# Changing an antibody Fv against a viral metagenome peptidase

A surface that mixes carboxylates with hydrocarbon poses a chemical problem: a binder must cover the greasy side chains without stripping water from charges it cannot pair. The target here, a peptidase from a viral metagenome, presented such a surface along its helices and an adjoining loop.

Target sequence: MLLKPGIDFSRLSQDCRRSLPTVAAVYAEYGLQFVITSMNDRDHGAGSLHYSNDAYDVGLARRSALLPGFFDDHADNRIEWSLIEFEIYERIKKKIGPGFDVVRESDHIHIEFDPK

Starting Fv: VH: QVQLQQSDAELVKPGASVKISCKASGYTYRLNIFHWVKQKPEQGLEWIGYINFGVGSAKYNEKFKGKATLTADKSSSTAYMQLNSLTSEDSAVYFCKMLSGQYWGQGTTLTVSS VL: DIVMTQSQKFMSTSLGNRVSVTCKASQNVNDFLAWFQQKPGQSPKTLIYSATNRYSGVPDRFTGSGSGTDFTLTINNVQSEDLAEYFCQQYNNLPFTFGGGTKLEIK

Modelled complex:
Amino acid sequence: MLLKPGIDFSRLSQDCRRSLPTVAAVYAEYGLQFVITSMNDRDHGAGSLHYSNDAYDVGLARRSALLPGFFDDHADNRIEWSLIEFEIYERIKKKIGPGFDVVRESDHIHIEFDPK
Amino acid sequence: QVQLQQSDAELVKPGASVKISCKASGYTYRLNIFHWVKQKPEQGLEWIGYINFGVGSAKYNEKFKGKATLTADKSSSTAYMQLNSLTSEDSAVYFCKMLSGQYWGQGTTLTVSS
Amino acid sequence: DIVMTQSQKFMSTSLGNRVSVTCKASQNVNDFLAWFQQKPGQSPKTLIYSATNRYSGVPDRFTGSGSGTDFTLTINNVQSEDLAEYFCQQYNNLPFTFGGGTKLEIK
């Protein structure tokens, strides 16, 4: 697991923290690391659970953070990366448990704790 | 450069099964996803499914579950599609494709005829 | 299933003209959209990925635009070798689905 600069991991809610091993396990099935790309940073819509620390965004550890000898990061692999992230998204969604919403976006996966 | 070579055209009877192969050469990646696409004359393209060589998993269009089975042999860099219980509706050209890169396999024509 | 609609099945143009092939998704597919070219008797060839990005070796007269539900492939300065059928495909949701195709004829 990697963090983008400016992310305060210490403020993530207990419920969101307990979901991280599931996310890590799914990425590890593909031999990949993931990056937490957003938490309570600005750039979210009004009422976003990011601002209450009940949400975080994850992305593929691409190009600069790939494990040696895995993928090259040639531009022609971008559709493959999108499909690998789609499989990861589906597996997280199935495994993460109740109370979580998992949303696939164009450049990340959004994970939030929003129990009924 | 990656090249995809598919197996030869097949002429088969209704009720038979067929296994179409797609061999990749010039391929060095650990993870790759091979798609299978059906094209009938004048009817466009249908996505059948894909197989992920990295984890050996397959995903299917629900329309083709039970019709198609996707497998892979990593040691020979070959993807396979088996089509079961063939009918005249299965007569088509079948393409394999790696979504990395521009090019598709040359296609395999399947003719199901009594 | 996400339905991909190419409303123009046939288009006819002259050399050097600009043409636009449209594709509509029945729901949001973000930028997970590809364009393919299929010349008569040949396998399809990928032109555009992520709605706007050309594959290496694709001439710059081919331009993809749009996002969400409305997408366009624009061919500037149409050449004789552009005689083909053009398909869009979404890869946002399973099952991945293709548009019905647009056949471009060159007068």
């Amino acid at each position: 697991m990697l963090l983008k600069p400016g992310i305060d991991f210490s403020r993530l809610s207990q419920d969101c923290r307990r979901s991280l091993p599931t996310v890590a396990a799914v990425y590890a099935e593909y031999g990949l690391q993931f990056v937490i790309t957003s938490m309570n940073d600005r750039d979210h819509g009004a009422g976003s659970l990011h601002y209450s620390n009940d949400a975080y965004d994850v992305g593929l550890a691409r190009r600069s953070a790939l494990l040696p000898g895995f993928f090259d990061d040639h531009a022609d692999n971008r559709i493959e990366w999108s499909l690998i992230e789609f499989e990861i998204y589906e597996r997280i969604k199935k495994k993460i448990g109740p109370g979580f919403d998992v949303v696939r976006e164009s450049d990340h996966i959004h994970i939030e704790f929003d129990p009924k | 450069q990656v090249q995809l070579q598919q197996s030869d055209a097949e002429l088969v009877k209704p009720g038979a099964s067929v296994k179409i192969s797609c061999k990749a050469s010039g391929y060095t990646y650990r993870l790759n996803i091979f798609h299978w696409v059906k094209q009938k004359p004048e009817q466009g393209l249908e996505w059948i499914g894909y197989i992920n060589f990295g984890v050996g998993s397959a995903k299917y269009n629900e329309k083709f579950k039970g019709k198609a089975t996707l497998t892979a042999d990593k040691s020979s860099s070959t993807a396979y599609m088996q089509l079961n219980s063939l009918t005249s509706e299965d007569s088509a050209v079948y393409f394999c494709k790696m979504l990395s890169g521009q090019y598709w396999g040359q296609g395999t024509t399947l003719t199901v005829s009594s | 299933d996400i339905v991909m609609t190419q409303s123009q099945k046939f288009m006819s143009t002259s050399l050097g003209n600009r043409v636009s092939v449209t594709c509509k998704a029945s729901q949001n597919v973000n930028d997970f959209l590809a364009w393919f070219q299929q010349k008569p008797g040949q396998s399809p060839k990928t032109l555009i990925y992520s709605a706007t990005n050309r594959y290496s070796g694709v001439p710059d007269r081919f331009t993809g635009s749009g996002s969400g539900t409305d997408f366009t492939l624009t061919i500037n300065n149409v050449q004789s070798e552009d005689l083909a059928e053009y398909f869009c495909q979404q890869y946002n949701n399973l099952p991945f689905t293709f548009g019905g195709g647009t056949k471009l004829e060159i007068k």

All structures and outcomes were computed predictions, untested by experiment. HC and LC denote the binder's heavy and light chains, each numbered sequentially. Every mutant was built from and compared with the reference, the best design up to that point. The first reference was the starting Fv, which could not be placed reliably on the target.

Mutant 1. HC Tyr50→Arg in CDR-H2 was paired with LC Asn30→Thr in CDR-L1; neither original residue had assignable contacts. Predicted affinity was compromised, and the reference stayed. The mutant's placement was also uncertain, so no contact could explain the loss.

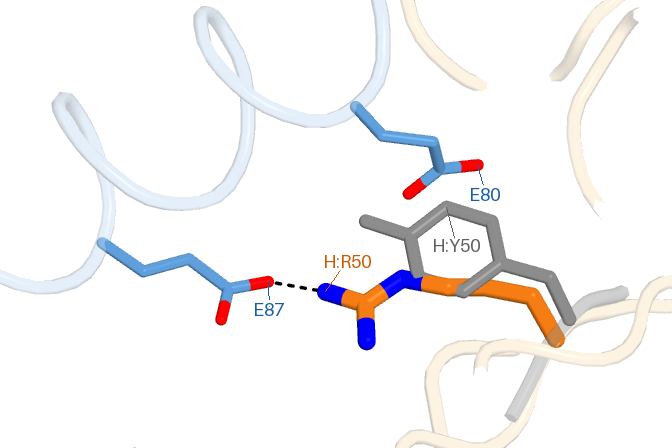
HC Tyr50→Arg near target Glu80 and Glu87, with the old binder laid onto the new pose, the old side chain gray, the new one orange and target residues blue. Each close-up shows one of several predicted models, with close polar atoms joined by dashes; the text goes by what most predictions agree on, which may be fewer bonds.

Mutant 2. HC Asn52→Leu in CDR-H2 came with HC Ser100→Asn in CDR-H3, again without known starting contacts. Carrying both, the binder formed a stronger predicted interaction and became the reference. A defined pose emerged: HC Leu52 lay against target Tyr30, while HC Asn100 met target Asp76 and hydrogen-bonded to the backbone of target Asn77. Either the nonpolar contact or the polar one could have anchored it.

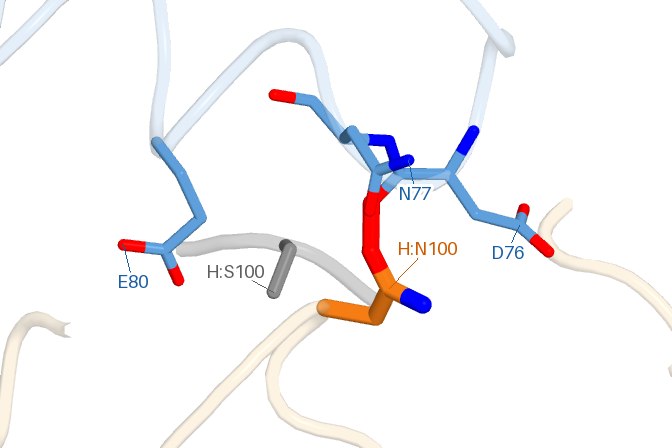
HC Ser100→Asn with target Asp76, Asn77 and Glu80.

Mutant 3. HC Tyr50→Lys replaced a residue that rested against target Leu83 and Glu87 and hydrogen-bonded to the latter. This variant was predicted to be the weaker binder and was dropped. Its pose became uncertain. A positive charge near glutamate sounds attractive, but flexible lysine probably could not replace a rigid ring that both covered leucine and positioned a hydroxyl.

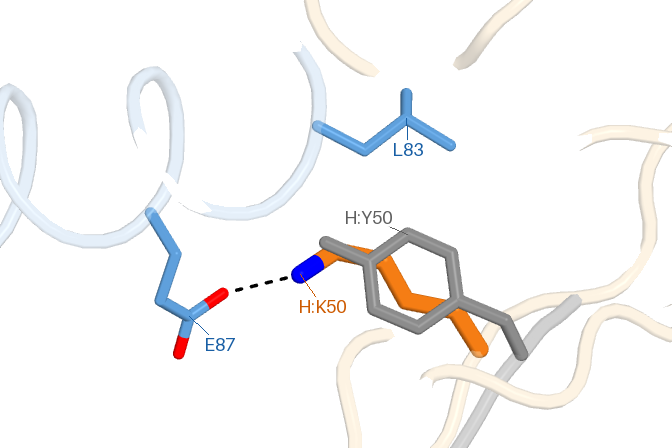
HC Tyr50→Lys with target Leu83 and Glu87.

Mutant 4. HC Ile33→Phe enlarged a CDR-H1 residue touching target Glu80 and Leu83. The change helped predicted binding and was carried forward. HC Phe33 kept both contacts and reached target Ile84 and Glu87, while HC Leu99 gained contact with target Glu80. The broad ring likely covered more of the helix, including the hydrocarbon stems of its glutamates.

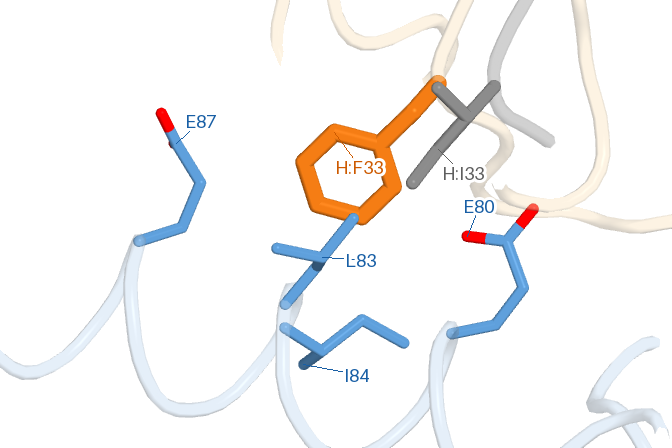
HC Ile33→Phe with target Glu80, Leu83, Ile84 and Glu87.

Mutant 5. HC Lys59→Arg altered a CDR-H2 residue that grazed target Glu87 and Glu90, and LC Leu94→Ile a CDR-L3 residue against target Phe86. Computationally, the pair looked like a wash, and neither was kept. HC Arg59 formed a salt bridge with target Glu87 and touched Glu90; LC Ile94 still met target Phe86. The bridge may have barely repaid the cost of displacing water.

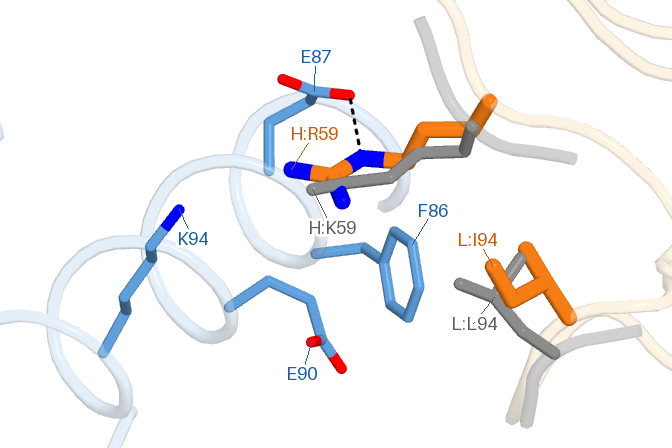
HC Lys59→Arg and LC Leu94→Ile with target Phe86, Glu87 and Glu90.

Mutant 6. HC Leu31→Trp changed a CDR-H1 residue nestled among target Tyr30, Phe70 and Ile84, while LC Ser56→Asp changed a CDR-L2 residue whose backbone hydrogen-bonded to target Asp76. With both installed, the binder was predicted to be inferior and was set aside. HC Trp31 retained only target Tyr30, and LC Asp56 lost the bond, merely brushing target His74. Excess bulk, or a carboxylate near an acidic loop, could have been responsible.

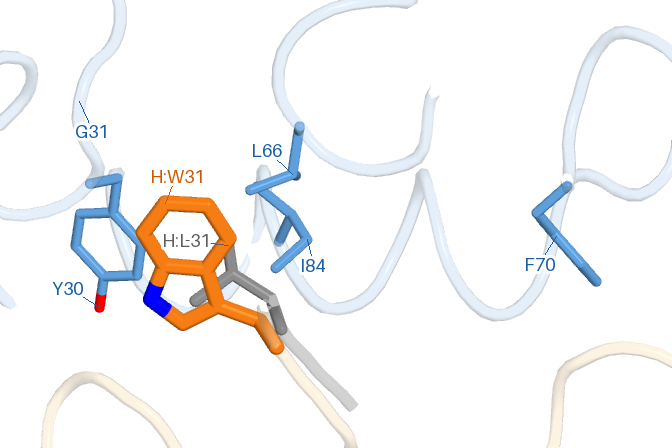
HC Leu31→Trp with target Tyr30, Phe70 and Ile84.

Mutant 7. HC Asn100→Ser restored the original residue where asparagine now touched target Ile79 and Leu83 and bonded through its backbone to target Glu80. Predicted affinity was essentially unaltered, so asparagine stayed. Serine lost target Leu83 but added hydrogen bonds to target Glu80 and the Asp76 backbone. Either small polar residue apparently served, hinting that HC Leu52 had mattered more in mutant 2.

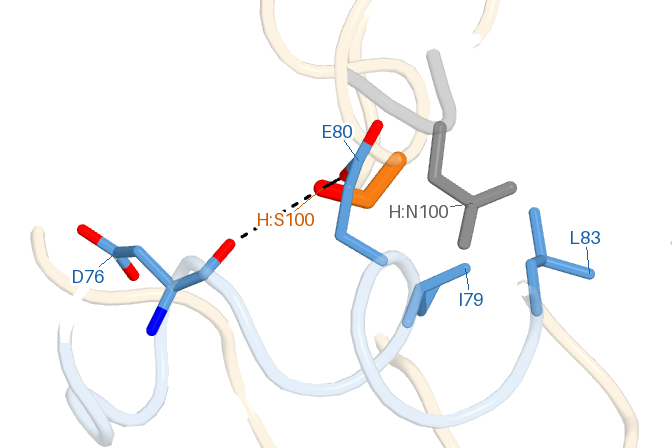
HC Asn100→Ser with target Asp76, Ile79, Glu80 and Leu83.

Mutant 8. LC Arg54→Leu removed a charge from a CDR-L2 position with no consistent target contact. The modelled interaction roughly matched that of the reference, which was retained. Leucine also stayed clear of the target, so the position probably lay outside the interface.

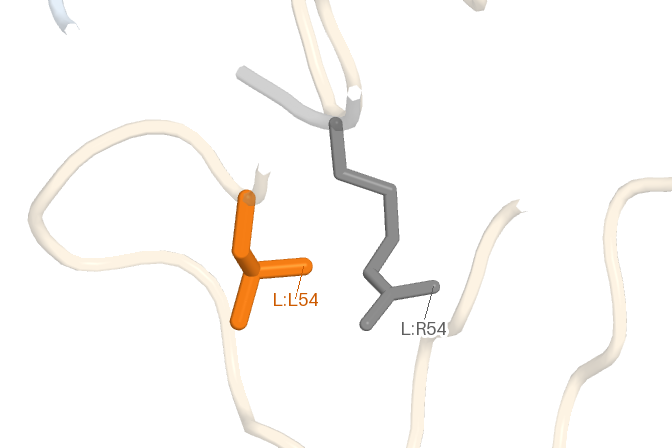
LC Arg54→Leu, with no target residue close enough to draw.

Mutant 9. LC Ser56→Asn and LC Asn92→Gln, the latter in CDR-L3, changed residues whose backbones hydrogen-bonded to target Asp76 and Arg104, respectively. The variant was predicted to bind neither more strongly nor more weakly and was not adopted. LC Asn56 lost its contact, whereas LC Gln92 kept its bond, as backbone interactions often allow. New contacts, HC Lys59 bridging to target Glu87 and LC Phe32 touching target Glu105, may have offset the loss.

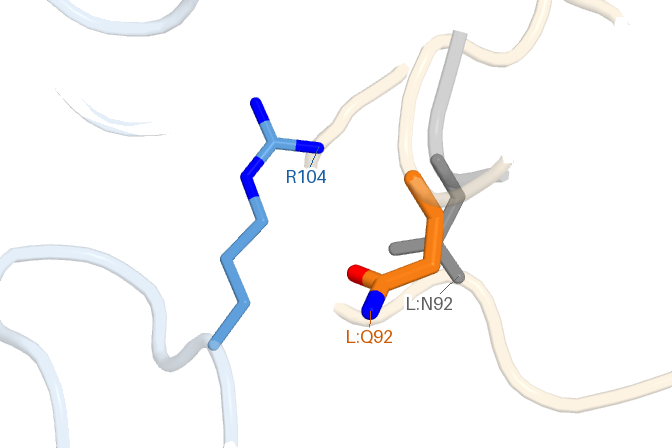
LC Asn92→Gln with target Arg104.

Mutant 10. HC Phe33→Val shrank the ring spanning target Glu80, Leu83, Ile84 and Glu87. HC Leu99→Ile altered a CDR-H3 residue that touched target Phe71 and Glu80 and bonded to the latter through its backbone. Together they hurt predicted binding and were discarded. HC Val33 only skimmed target Glu80 and Leu83; HC Ile99 met target Ile79, Glu80 and Leu83 without the backbone bond. Reduced helix coverage was a plausible, though not isolated, cause.

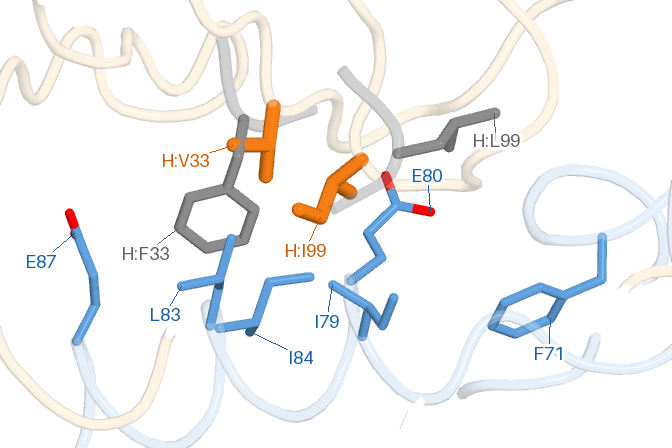
HC Phe33→Val and HC Leu99→Ile with target Phe71, Ile79, Glu80, Leu83, Ile84 and Glu87.

Mutant 11. HC Tyr29→Met replaced a CDR-H1 ring against target Phe70 and Phe71, and HC Phe33→Asn replaced the ring on the helix. In the computation this looked like a downgrade, and the reference stood. HC Met29 just reached target Gly69, and HC Asn33 kept only target Leu83. Both changes sacrificed aromatic packing, so either could have contributed.

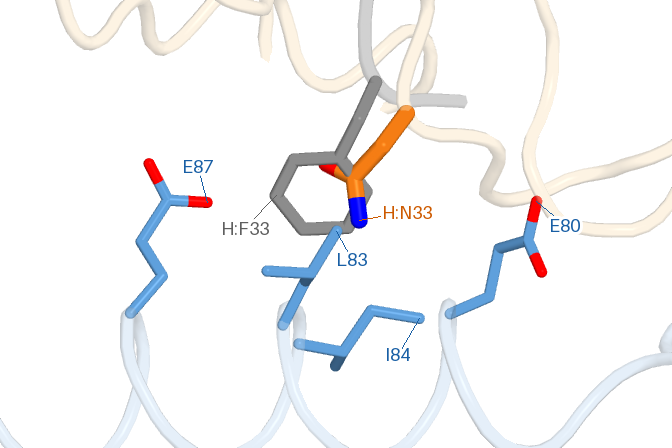
HC Phe33→Asn with target Glu80, Leu83, Ile84 and Glu87.

Mutant 12. HC Thr28→Gln changed a CDR-H1 residue in faint contact with target Gly69, while HC Phe33→Tyr added a hydroxyl to the helix-covering ring. With these installed, the binder was expected to be inferior and was rejected. HC Gln28 remained marginal. HC Tyr33 hydrogen-bonded to the backbone of target Ile84 but lost Glu80; HC Leu31 lost target Ile84, and HC Leu99 lost target Phe71. Accommodating the hydroxyl may have disturbed neighboring packing.

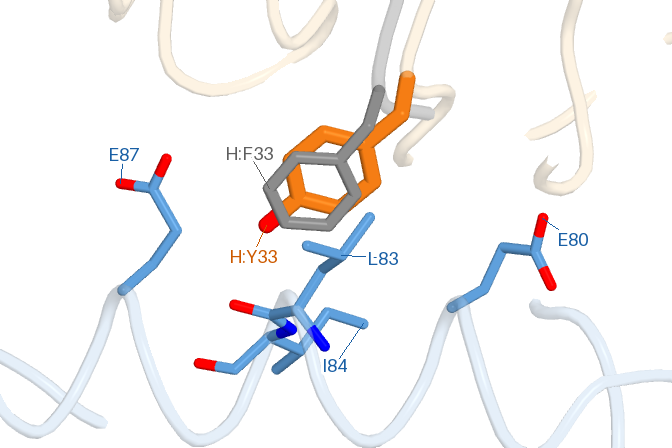
HC Phe33→Tyr with target Glu80, Leu83, Ile84 and Glu87.

Mutant 13. HC Phe33→Met put a flexible chain in place of the ring on the helix, and HC Tyr50→Phe removed the hydroxyl bonded to target Glu87. Predicted affinity was severely compromised, and neither change was kept. No dependable pose remained. Disturbing two neighboring anchors at once probably caused this, although their shares could not be separated.

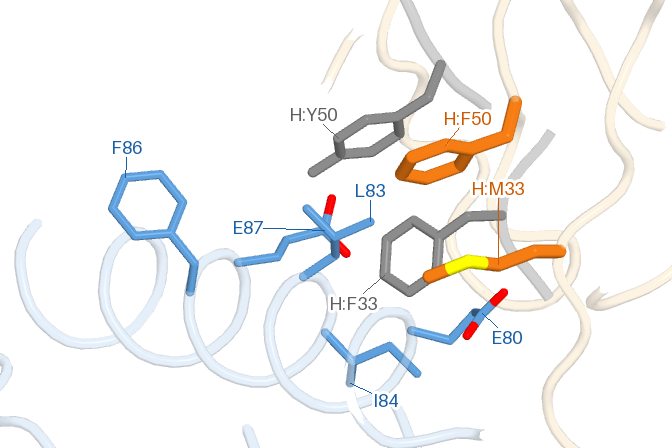
HC Phe33→Met and HC Tyr50→Phe with target Glu80, Leu83, Ile84 and Glu87.

Mutant 14. HC Asn32→Asp changed a CDR-H1 residue lightly touching target Phe71 and Glu80, and HC Leu99→Arg changed one seated against the same pair. Carrying both, the binder made a stronger predicted interaction and became the reference. The pose shifted. HC Asp32 had no lasting contact, while HC Arg99 lay against target His74 and bonded to it through the backbone. HC Tyr29 traded target Phe70 and Phe71 for a hydrogen bond to Asp73, HC Lys59 bridged to target Glu90, and LC Ser50 bonded to target Asp76. The gain likely came from this reorganized polar network, since the arginine itself formed no salt bridge.

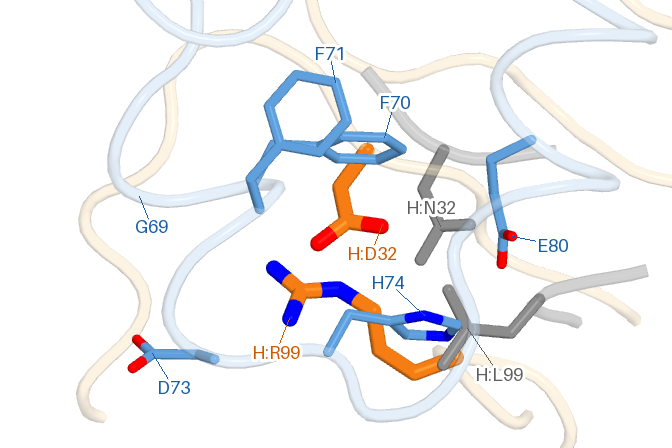
HC Asn32→Asp and HC Leu99→Arg with target Phe70, Phe71, Asp73, His74 and Glu80.

Mutant 15. LC Asn30→Tyr enlarged a residue that did not steadily touch the target, and LC Asn92→Ser shortened one that now brushed target Ile79. This variant was predicted to be a much weaker binder and was dropped. The pose moved, with LC Tyr30 grazing target Arg104 and the LC Ser92 backbone bonding to it. HC Lys59 switched from target Glu90 to Glu87, HC Tyr50 lost target Leu83, and LC Phe32 lost target Arg78. These exchanges did not clearly explain so large a decline.

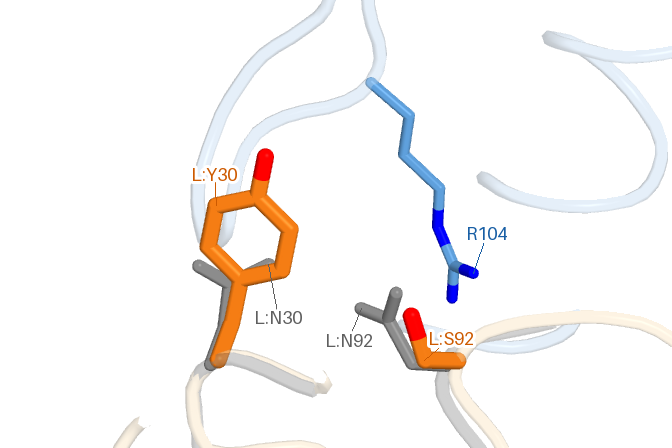
LC Asn30→Tyr and LC Asn92→Ser near target Arg104, with the old binder laid onto the new pose.

Mutant 16. LC Leu94→Tyr replaced a side chain now resting on target Leu83. The change hurt predicted binding and was not kept. Tyrosine reached target Phe86 and Glu90 instead, and the pose shifted. HC Tyr29 returned to target Phe70 and Phe71 and lost its Asp73 bond, while HC Arg99 lost its packing against target His74. The larger ring seemed to undo part of the arrangement gained in mutant 14.

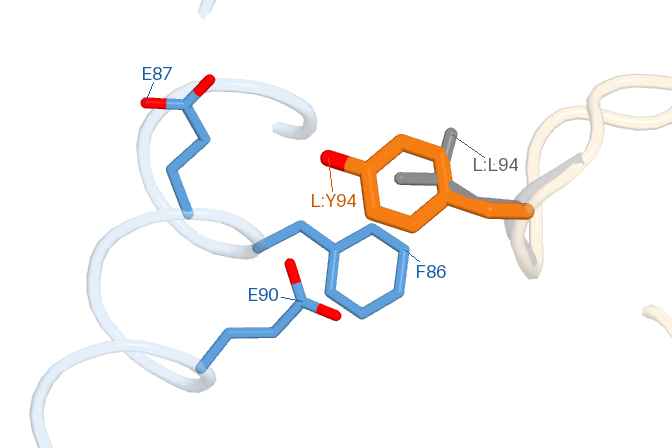
LC Leu94→Tyr with target Phe86, Glu87 and Glu90, the old binder laid onto the new pose.

Mutant 14 was the best design overall, carrying HC Asn32→Asp, Ile33→Phe, Asn52→Leu, Leu99→Arg and Ser100→Asn. It was predicted to bind far better than the start, with moderate confidence in its interface.

Final Fv: VH: QVQLQQSDAELVKPGASVKISCKASGYTYRLDFFHWVKQKPEQGLEWIGYILFGVGSAKYNEKFKGKATLTADKSSSTAYMQLNSLTSEDSAVYFCKMRNGQYWGQGTTLTVSS VL: DIVMTQSQKFMSTSLGNRVSVTCKASQNVNDFLAWFQQKPGQSPKTLIYSATNRYSGVPDRFTGSGSGTDFTLTINNVQSEDLAEYFCQQYNNLPFTFGGGTKLEIK

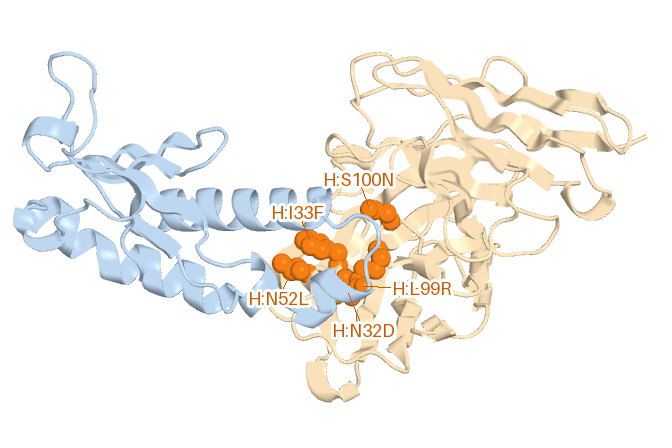
The final complex, with the target pale blue, the binder pale orange and side chains differing from the start as orange spheres.

The predictions favored nonpolar coverage of the target's helices: phenylalanine at HC 33 over target Glu80, Leu83 and Ile84, tyrosine at HC 50 covering target Leu83 and bonding to Glu87, leucine at HC 52 against target Tyr30, and a compact aliphatic residue at LC 94. Around this core they favored well-placed polar partners: HC Tyr29 for target Asp73, HC Lys59 for target Glu90, LC Ser50 and Tyr91 for target Asp76, and LC Asp31 for target Arg78. HC Arg99 against target His74 was favored together with HC Asp32, and HC 100 accepted asparagine or serine in the earlier pose.

They disfavored replacing HC Tyr50, even with a positive charge, and placing tyrosine at LC 94. Departures from HC Phe33 and added bulk at HC 31 or LC 30 also fared poorly, though always alongside another change. An extra salt bridge or hydrogen bond was not enough to improve predicted binding, and was best avoided when it cost established packing.